Mutating a nanobody against a DUF5988 family protein

The target was a DUF5988 family protein from Nonomuraea, or possibly one domain of it: MTVPSFNGSSSAVPPRSRREPVEVALEGGPADVPRTLHVMHDVVSAGKIKIPRNGGYEHFERVSVSVDSADPPIFRWTTRTKVAE

The starting nanobody, with residues numbered sequentially along the chain, was: QVQLVESGGGSVQAGGSLRLSCAASGYIRDFNNVGWFRQAPGKEREGVAALNIRLLIIYYADSVKGRFTVSLDNAKNTVYLQMNSLKPEDTALYYCAATSDGYYPFTKEDGYDYWGQGTQVTVSA

Folding the sequences together gives this model.
């Protein structure tokens, strides 16, 4: 059993619900990429999403840091990478 | 050969809930994508939700967003579809599907190699 360390003033045990998916909005990129997805909480924290597509990945990076509004965090397309053929 | 078995279907009144399960005979972690699809009578099969297991990203069709939730239990080798606030238009045969192809768009059915036999969900008004 792995117990993460905390630097804060509270909580000795991480919440189990931290693994629930979080809705995010995707901006830009190919038209056939979904405009919303749900990602695991740690993906939102990492600030990067990659979407497999047509033998490669479409890359999105978090743009907005506002987490207090009703709007989902926004990730914007930055680049595409291909798997070597 | 990997087999997928859906369970948890049934009849429920509008507003009710059901949880579908998809159990794999092999290891669910050997797949890259698991998806839930449904086919209502006289309609084409459509994607409902999909999970990319390695990247931990989830897609929901607009018609089910906010009502359906996908989850994975690695210890039980099972993917779940929690369906809440069910409507008569959710009536369909629900299929679980999986593929090992990590580069296929995980929302599209034509890239899924393994399919369950389906479980019926019927929502009465």
């Amino acid at each position: 059993m792995t117990v993460p360390s905390f630097n804060g003033s509270s909580s000795a045990v991480p919440p189990r619900s931290r693994r629930e998916p979080v809705e995010v909005a995707l901006e830009g990129g190919p038209a056939d990429v979904p405009r919303t997805l749900h990602v695991m909480h740690d993906v939102v924290s990492a600030g990067k999403i990659k979407i497999p597509r047509n033998g490669g990945y479409e890359h999105f990076e978090r743009v907005s840091v506002s987490v207090d509004s009703a709007d989902p965090p926004i990730f914007r397309w930055t680049t595409r990478t291909k798997v070597a053929e | 050969q990997v087999q997928l078995v859906e369970s948890g279907g049934g009849s429920v009144q509008a507003g009710g809930s059901l949880r579908l399960s998809c159990a794999a005979s092999g290891y669910i972690r050997d797949f890259n994508n698991v998806g839930w699809f449904r086919q209502a009578p006289g309609k084409e099969r459509e994607g409902v939700a999909a999970l990319n297991i390695r990247l931990l990203i989830i897609y929901y069709a607009d018609s089910v967003k906010g009502r359906f939730t996908v989850s994975l239990d690695n210890a039980k080798n099972t993917v779940y579809l929690q369906m809440n606030s069910l409507k008569p238009e959710d009536t369909a045969l629900y299929y679980c599907a999986a593929t090992s192809d990590g580069y296929y768009p995980f929302t599209k059915e034509d890239g899924y190699d393994y399919w369950g036999q389906g479980t019926q969900v019927t929502v009465s008004a």

Nothing was measured in the laboratory; the structures are predictions, and every effect was judged by computation.

The first mutant, I58->A in the binder's CDR2, was strongly disfavored by the calculation. I58 had rested against target P21 and paired its backbone with that of target H38, whereas the mutant could not be placed reliably. Alanine can make the same backbone hydrogen bond, so the loss probably lay in the branched side chain, which offers more nonpolar surface and suits an extended backbone. The starting design remained the current lead.

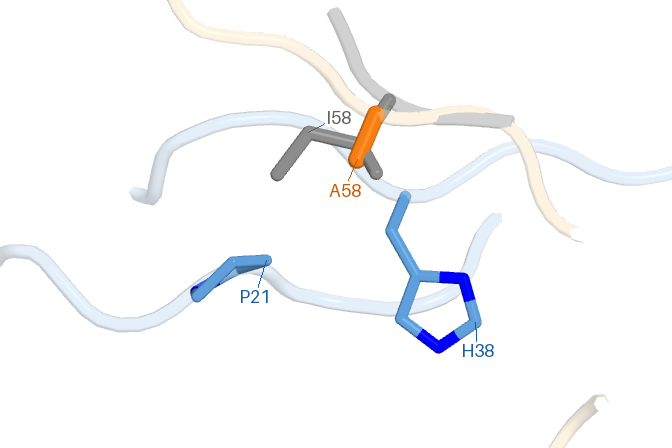
I58->A laid onto the earlier design's pose near target P21 and H38, with the old side chain gray, the new one orange and target residues blue. Dashes in these pictures mark polar contacts in a single prediction; a bond that most other predictions lack is treated as absent in the text.

Next door, I57->L was predicted to bind much more tightly and became the current lead. The isoleucine had only grazed target H38, K50, I51 and P52, but the leucine settled against I51. The pose shifted, and binder Y103 gained a backbone hydrogen bond with target N54 and a hydrogen bond to target Y57. Moving the side chain's branch one carbon outward may have let the whole nanobody seat better.

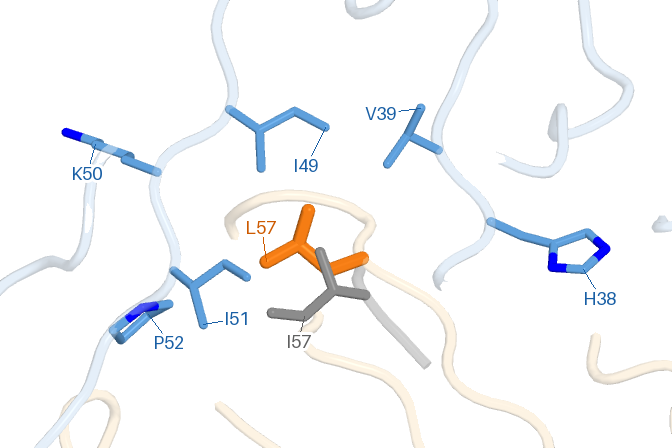
I57->L with target H38, V39, I49, K50, I51 and P52.

The calculation disfavored Y103->F in CDR3. The tyrosine had lain against target G55, Y57 and V83, hydrogen-bonded to Y57, and paired its backbone with R53 and N54. Phenylalanine merely brushed target P52, and in the altered pose binder F106 left target L37. The hydroxyl may have helped hold the ring in place in this particular lead, which was kept.

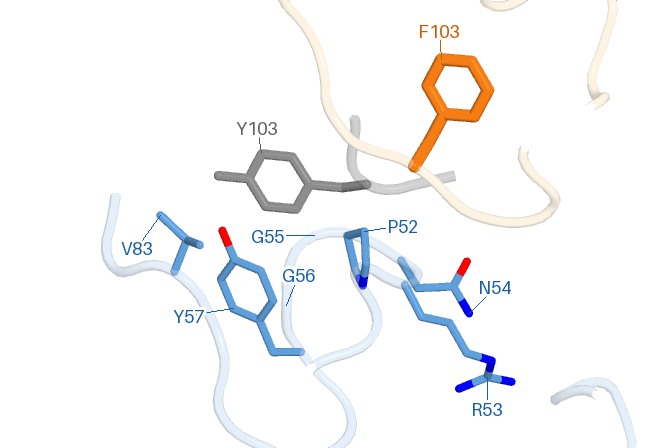
Y103->F with target P52 through Y57 and V83.

With N52->D in CDR2, predicted binding was much weaker, and the mutation was dropped. Both residues made only glancing contact with target P52, so the local contacts did not explain the result. The pose moved, separating binder Y103 from target Y57 and binder F106 from target L37. The new negative charge may have unsettled the binder's loops.

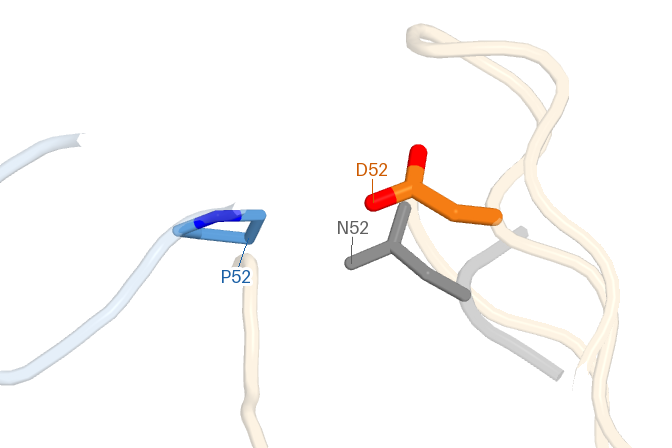
N52->D beside target P52.

L57->P was heavily disfavored and was not kept. Where leucine had leaned on target I51, proline gave no dependable model of the complex. Proline has less reach, lacks a backbone NH and restricts the chain's geometry, any of which could have disrupted this stretch of CDR2.

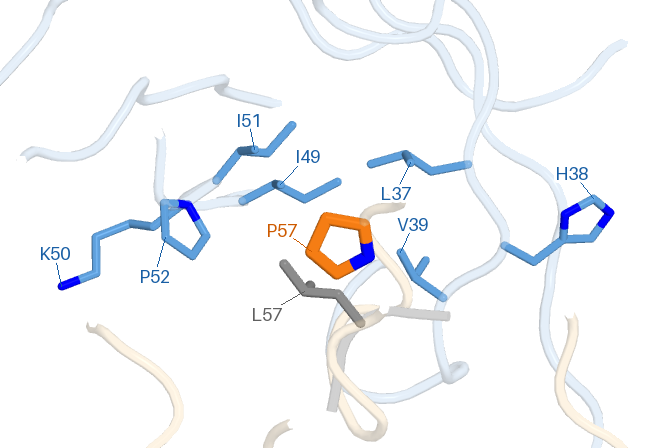
L57->P laid onto the earlier design's pose, with target L37 through V39 and I49 through P52.

Y59->H, also in CDR2, was favored by the calculation and became the current lead. Histidine preserved the tyrosine's contact with target P34 and added a hydrogen bond to the backbone of target T36. As the pose adjusted, binder Y104 met target I51, while hydrogen bonds from binder K65 to target T36 and binder Y103 to target N54 were lost. The smaller polar ring seemed to suit this arrangement, though the gain may have come from the wider reshuffling.

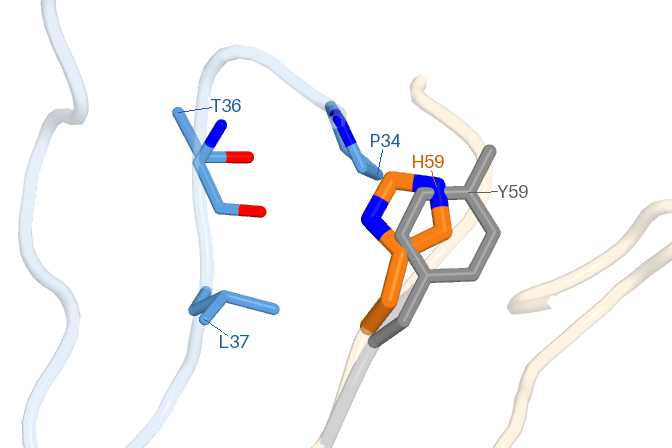
Y59->H with target P34, T36 and L37.

The combination N52->H + L57->N + G102->F + F106->I was predicted to bind far more weakly, leaving the current lead in place. No credible pose emerged. Binder L57 had contacted target I51, and F106 had covered the nonpolar patch of target V33, P34, L37 and I51, while N52 and G102 had only skirted target P52. Weakening those hydrophobic contacts was a plausible cause, but no single mutation could be blamed.

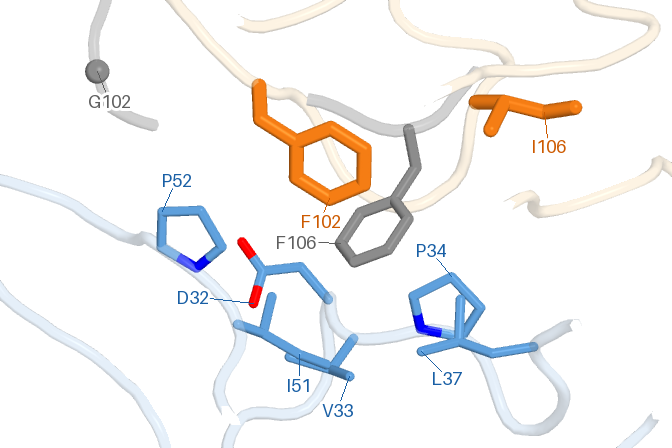
F106->I and G102->F laid onto the earlier design's pose, with target D32, V33, P34, L37, I51 and P52.

For I53->L + L56->S + Y104->K + P105->L, the prediction was tighter binding, and all four mutations passed into the current lead. Binder position 53 had no lasting target contact before or after. S56 gave up the leucine's contact with target M40, and K104 lost the tyrosine's packing on target I51 and P52 and its backbone bond to P52. L105, however, reached target D32, which the proline had not.

The pose changed too. Binder I58 regained packing against target H38, binder K65 recovered its hydrogen bond to target T36, and binder Y103 bonded to the backbone of target R53, while binder L57 eased away from target I51. The benefit could be credited only to the set.

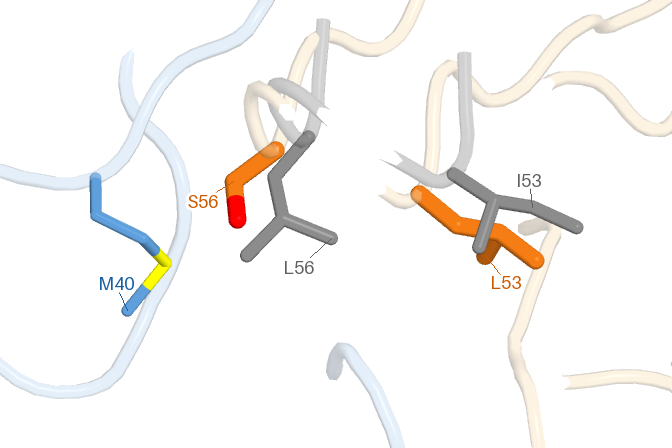
L56->S and I53->L with target M40.

K108->S in CDR3 left predicted binding essentially unchanged and was not adopted. The lysine had lain against target D32, and serine made no persistent contact. Despite the opposite charges of lysine and aspartate, that encounter apparently contributed little.

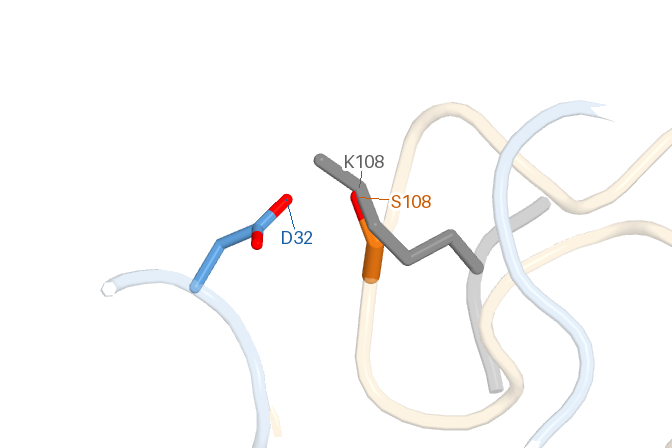
K108->S near target D32.

F106->Y was predicted to bind more weakly, so phenylalanine stayed. Either ring rested on target L37, and binder L57 even recovered its contact with target I51, so the contacts offered no clear explanation. One possibility is that a hydroxyl was costly to accommodate beside a nonpolar surface.

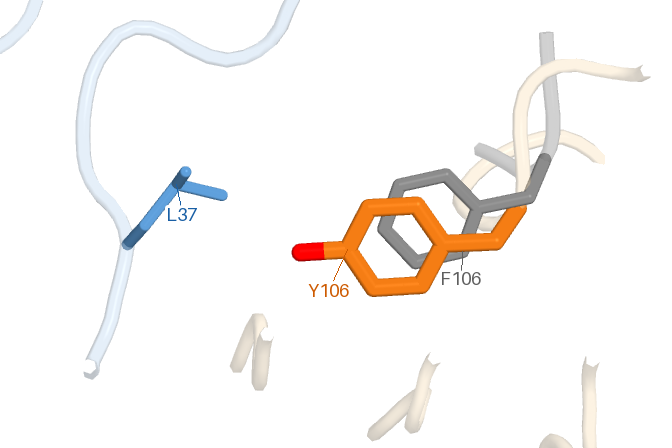
F106->Y with target L37.

The calculation strongly disfavored N52->D + L55->R + L57->E + L105->K, which yielded no trustworthy pose and was discarded. Three binder leucines became charged: L55 had lain on target K50 and P52, L57 loosely along the neighboring strands, and L105 against target D32. Burying charges there could be expensive, but N52->D had already been very damaging in an earlier lead and might have sufficed alone.

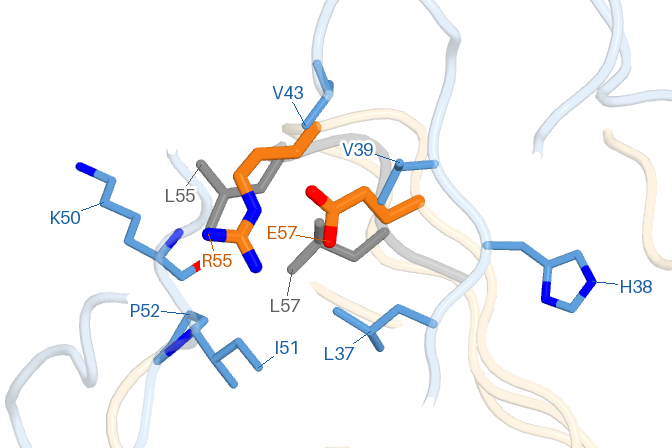
L55->R and L57->E laid onto the earlier design's pose, with target L37, H38, V39, V43, K50, I51 and P52.

R29->S + S56->G + H59->Y + K108->Q was neither favored nor disfavored, and the current lead stood. Binder position 29, in CDR1, stayed clear of the target, position 56 remained peripheral, and Q108 loosened the contact with target D32. Tyrosine at 59 sat on target P34 as histidine did. Histidine no longer held its hydrogen bond to target T36 in this lead, which may explain why reversion was tolerated, although the other mutations could have masked a cost.

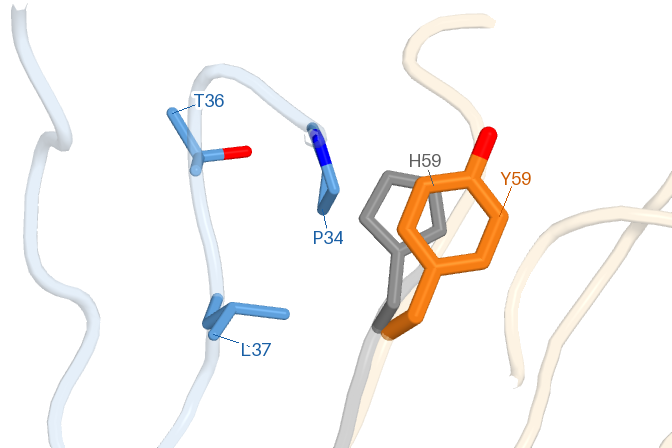
H59->Y with target P34, T36 and L37.

Much weaker binding was predicted for the CDR3 mutant G102->I + Y103->L + L105->M + T107->A, and it was set aside. L103 still lay against target G55, Y57 and V83 but lacked the tyrosine's backbone bonds to R53, N54 and G55. M105 lost target D32, A107 lost target P34, and I102 touched the target only lightly. New contacts in the shifted pose did not compensate. Replacing a flexible glycine may have reshaped the loop, though the mutations could not be separated.

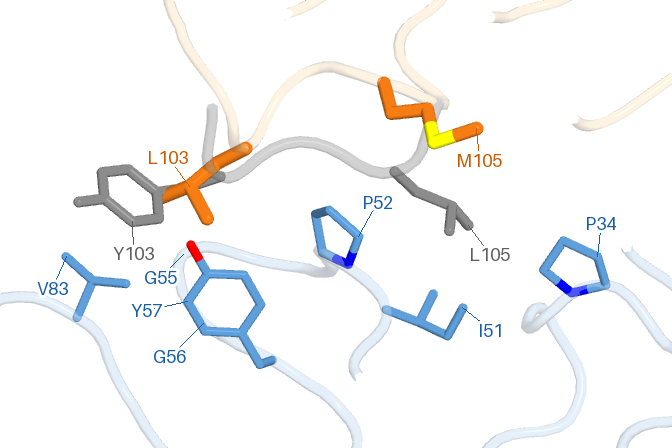
Y103->L and L105->M with target P34, I51, P52, G55, G56, Y57 and V83.

Y103->A made no appreciable difference to the calculation, and tyrosine was retained. Alanine gave up the ring's packing on target G55, Y57 and V83, yet kept backbone hydrogen bonds with N54 and G55. This suggested that the main chain mattered more than the ring. It also fitted the earlier Y103->F result, obtained in a different lead, where the backbone pairing had disappeared.

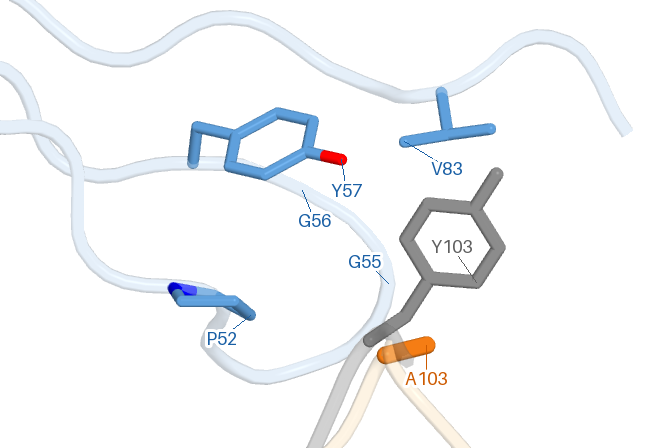
Y103->A with target P52, G55, G56, Y57 and V83.

L55->D in CDR2 was predicted to bind far more weakly and went no further. Leucine had nestled against target K50 and P52; with aspartate, the complex could not be modelled convincingly. A nearby lysine might seem to invite an acid, but its long hydrocarbon stem and the proline ring probably called for a nonpolar partner.

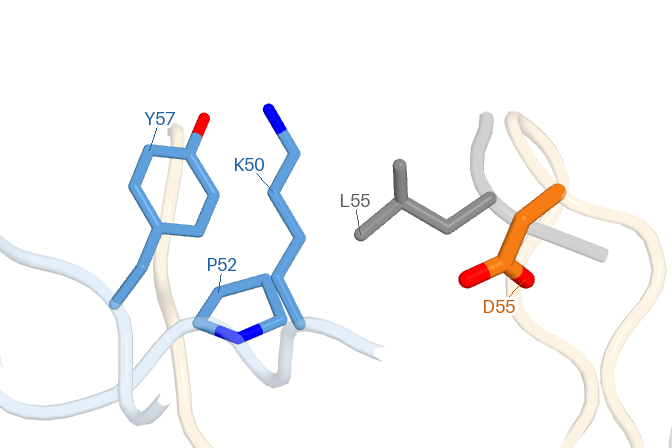
L55->D laid onto the earlier design's pose, with target K50, P52 and Y57.

The calculation disfavored K104->A, and the CDR3 lysine stayed. It had made only slight contact with target P52, and alanine made no steady contact at all. So small a change did not account for the outcome, which may have reflected loop conformation or overall charge.

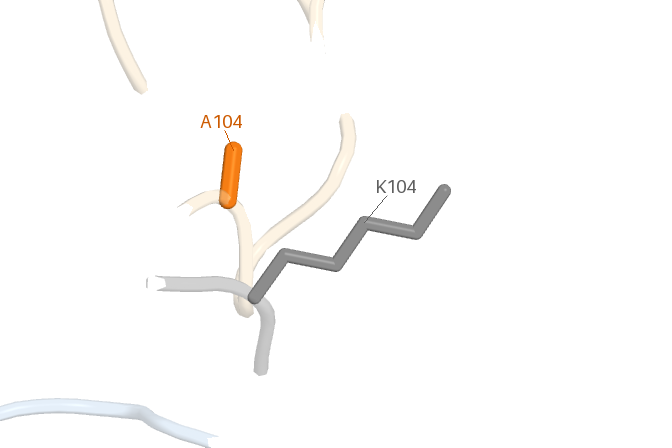
K104->A, with no target residue close enough to be drawn.

Y103->H was predicted to bind about as well as the current lead, which it did not replace. Histidine lost the contact with target Y57 and the backbone bond to R53, but still packed against G55 and V83 and paired with the backbone of N54 and G55. As with alanine, preserving that pairing appeared to be enough.

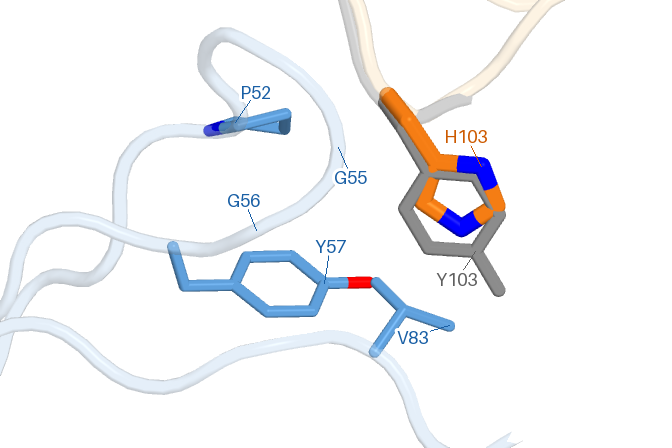
Y103->H with target P52, G55, G56, Y57 and V83.

On its own, S56->G had no clear effect on predicted binding and was not carried forward. Serine had skimmed target H38 and V39, and glycine skimmed those and M40. This CDR2 position seemed to need little from its side chain.

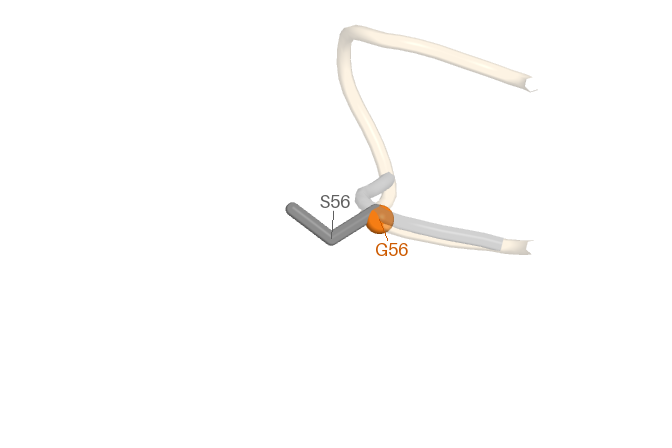
S56->G, with no target residue near enough to be shown.

Y103->G + L105->R + F106->I + T107->D was strongly disfavored, so the current lead was kept. R105 formed a salt bridge with target D32 and a hydrogen bond to its backbone, but also came close to the like charge of target R53. In the shifted pose, G103 lost the backbone pairing, I106 left target L37, and D107 retained only a faint contact with target P34. Together these changes apparently outweighed the new salt bridge.

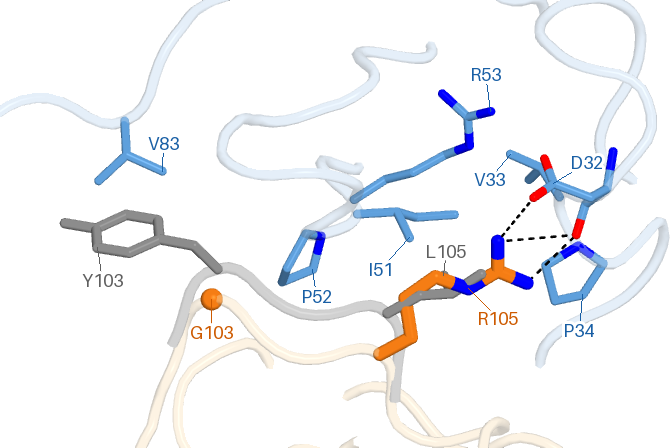
Y103->G and L105->R with target D32, V33, P34, I51, P52, R53 and V83.

The best design overall carried I53->L + L56->S + I57->L + Y59->H + Y104->K + P105->L. It was predicted to bind much more tightly than the starting nanobody, with a confidently modelled interface. Its sequence was: QVQLVESGGGSVQAGGSLRLSCAASGYIRDFNNVGWFRQAPGKEREGVAALNLRLSLIHYADSVKGRFTVSLDNAKNTVYLQMNSLKPEDTALYYCAATSDGYKLFTKEDGYDYWGQGTQVTVSA

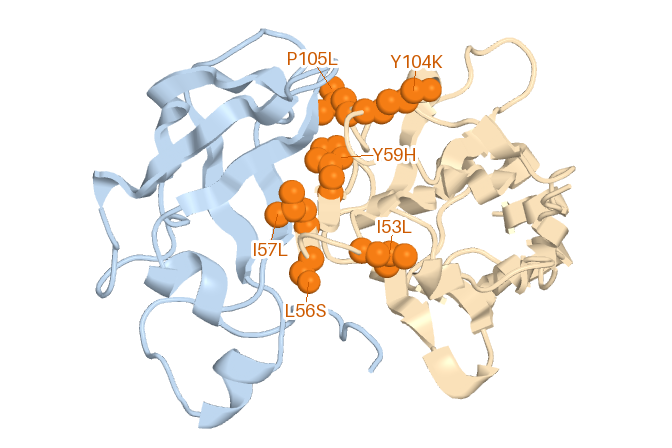
The whole final complex, with the target pale blue, the binder pale orange and the side chains that differ from the start as orange spheres.

Taken together, the predictions favored a binder that combined nonpolar packing with backbone pairing. In CDR2, they favored leucine at 55 against target K50 and P52, leucine at 57 near target I51, and isoleucine at 58, which lay against target V3, P21 and H38 and bonded to the H38 backbone. Position 59 placed a ring on target P34, with histidine preferred in one setting. The framework contributed Y60 against target H38 and K65, with a salt bridge to target E23 and a hydrogen bond to T36, though neither binder residue was mutated.

In CDR3, the predictions favored keeping the backbone of position 103 paired with target N54 and G55, which tyrosine, histidine and alanine all achieved. They preferred phenylalanine to tyrosine at 106, on target L37, and lysine to alanine at 104. Binder L105 and T107 met target D32 and P34 but were never varied alone, while positions 56 and 108 tolerated the substitutions tried singly. The changes to avoid, by these calculations, were aspartate at binder 52 or 55, proline at 57, alanine at 58, and mutations that pulled CDR3 out of its backbone pairing, even when they brought an attractive new salt bridge.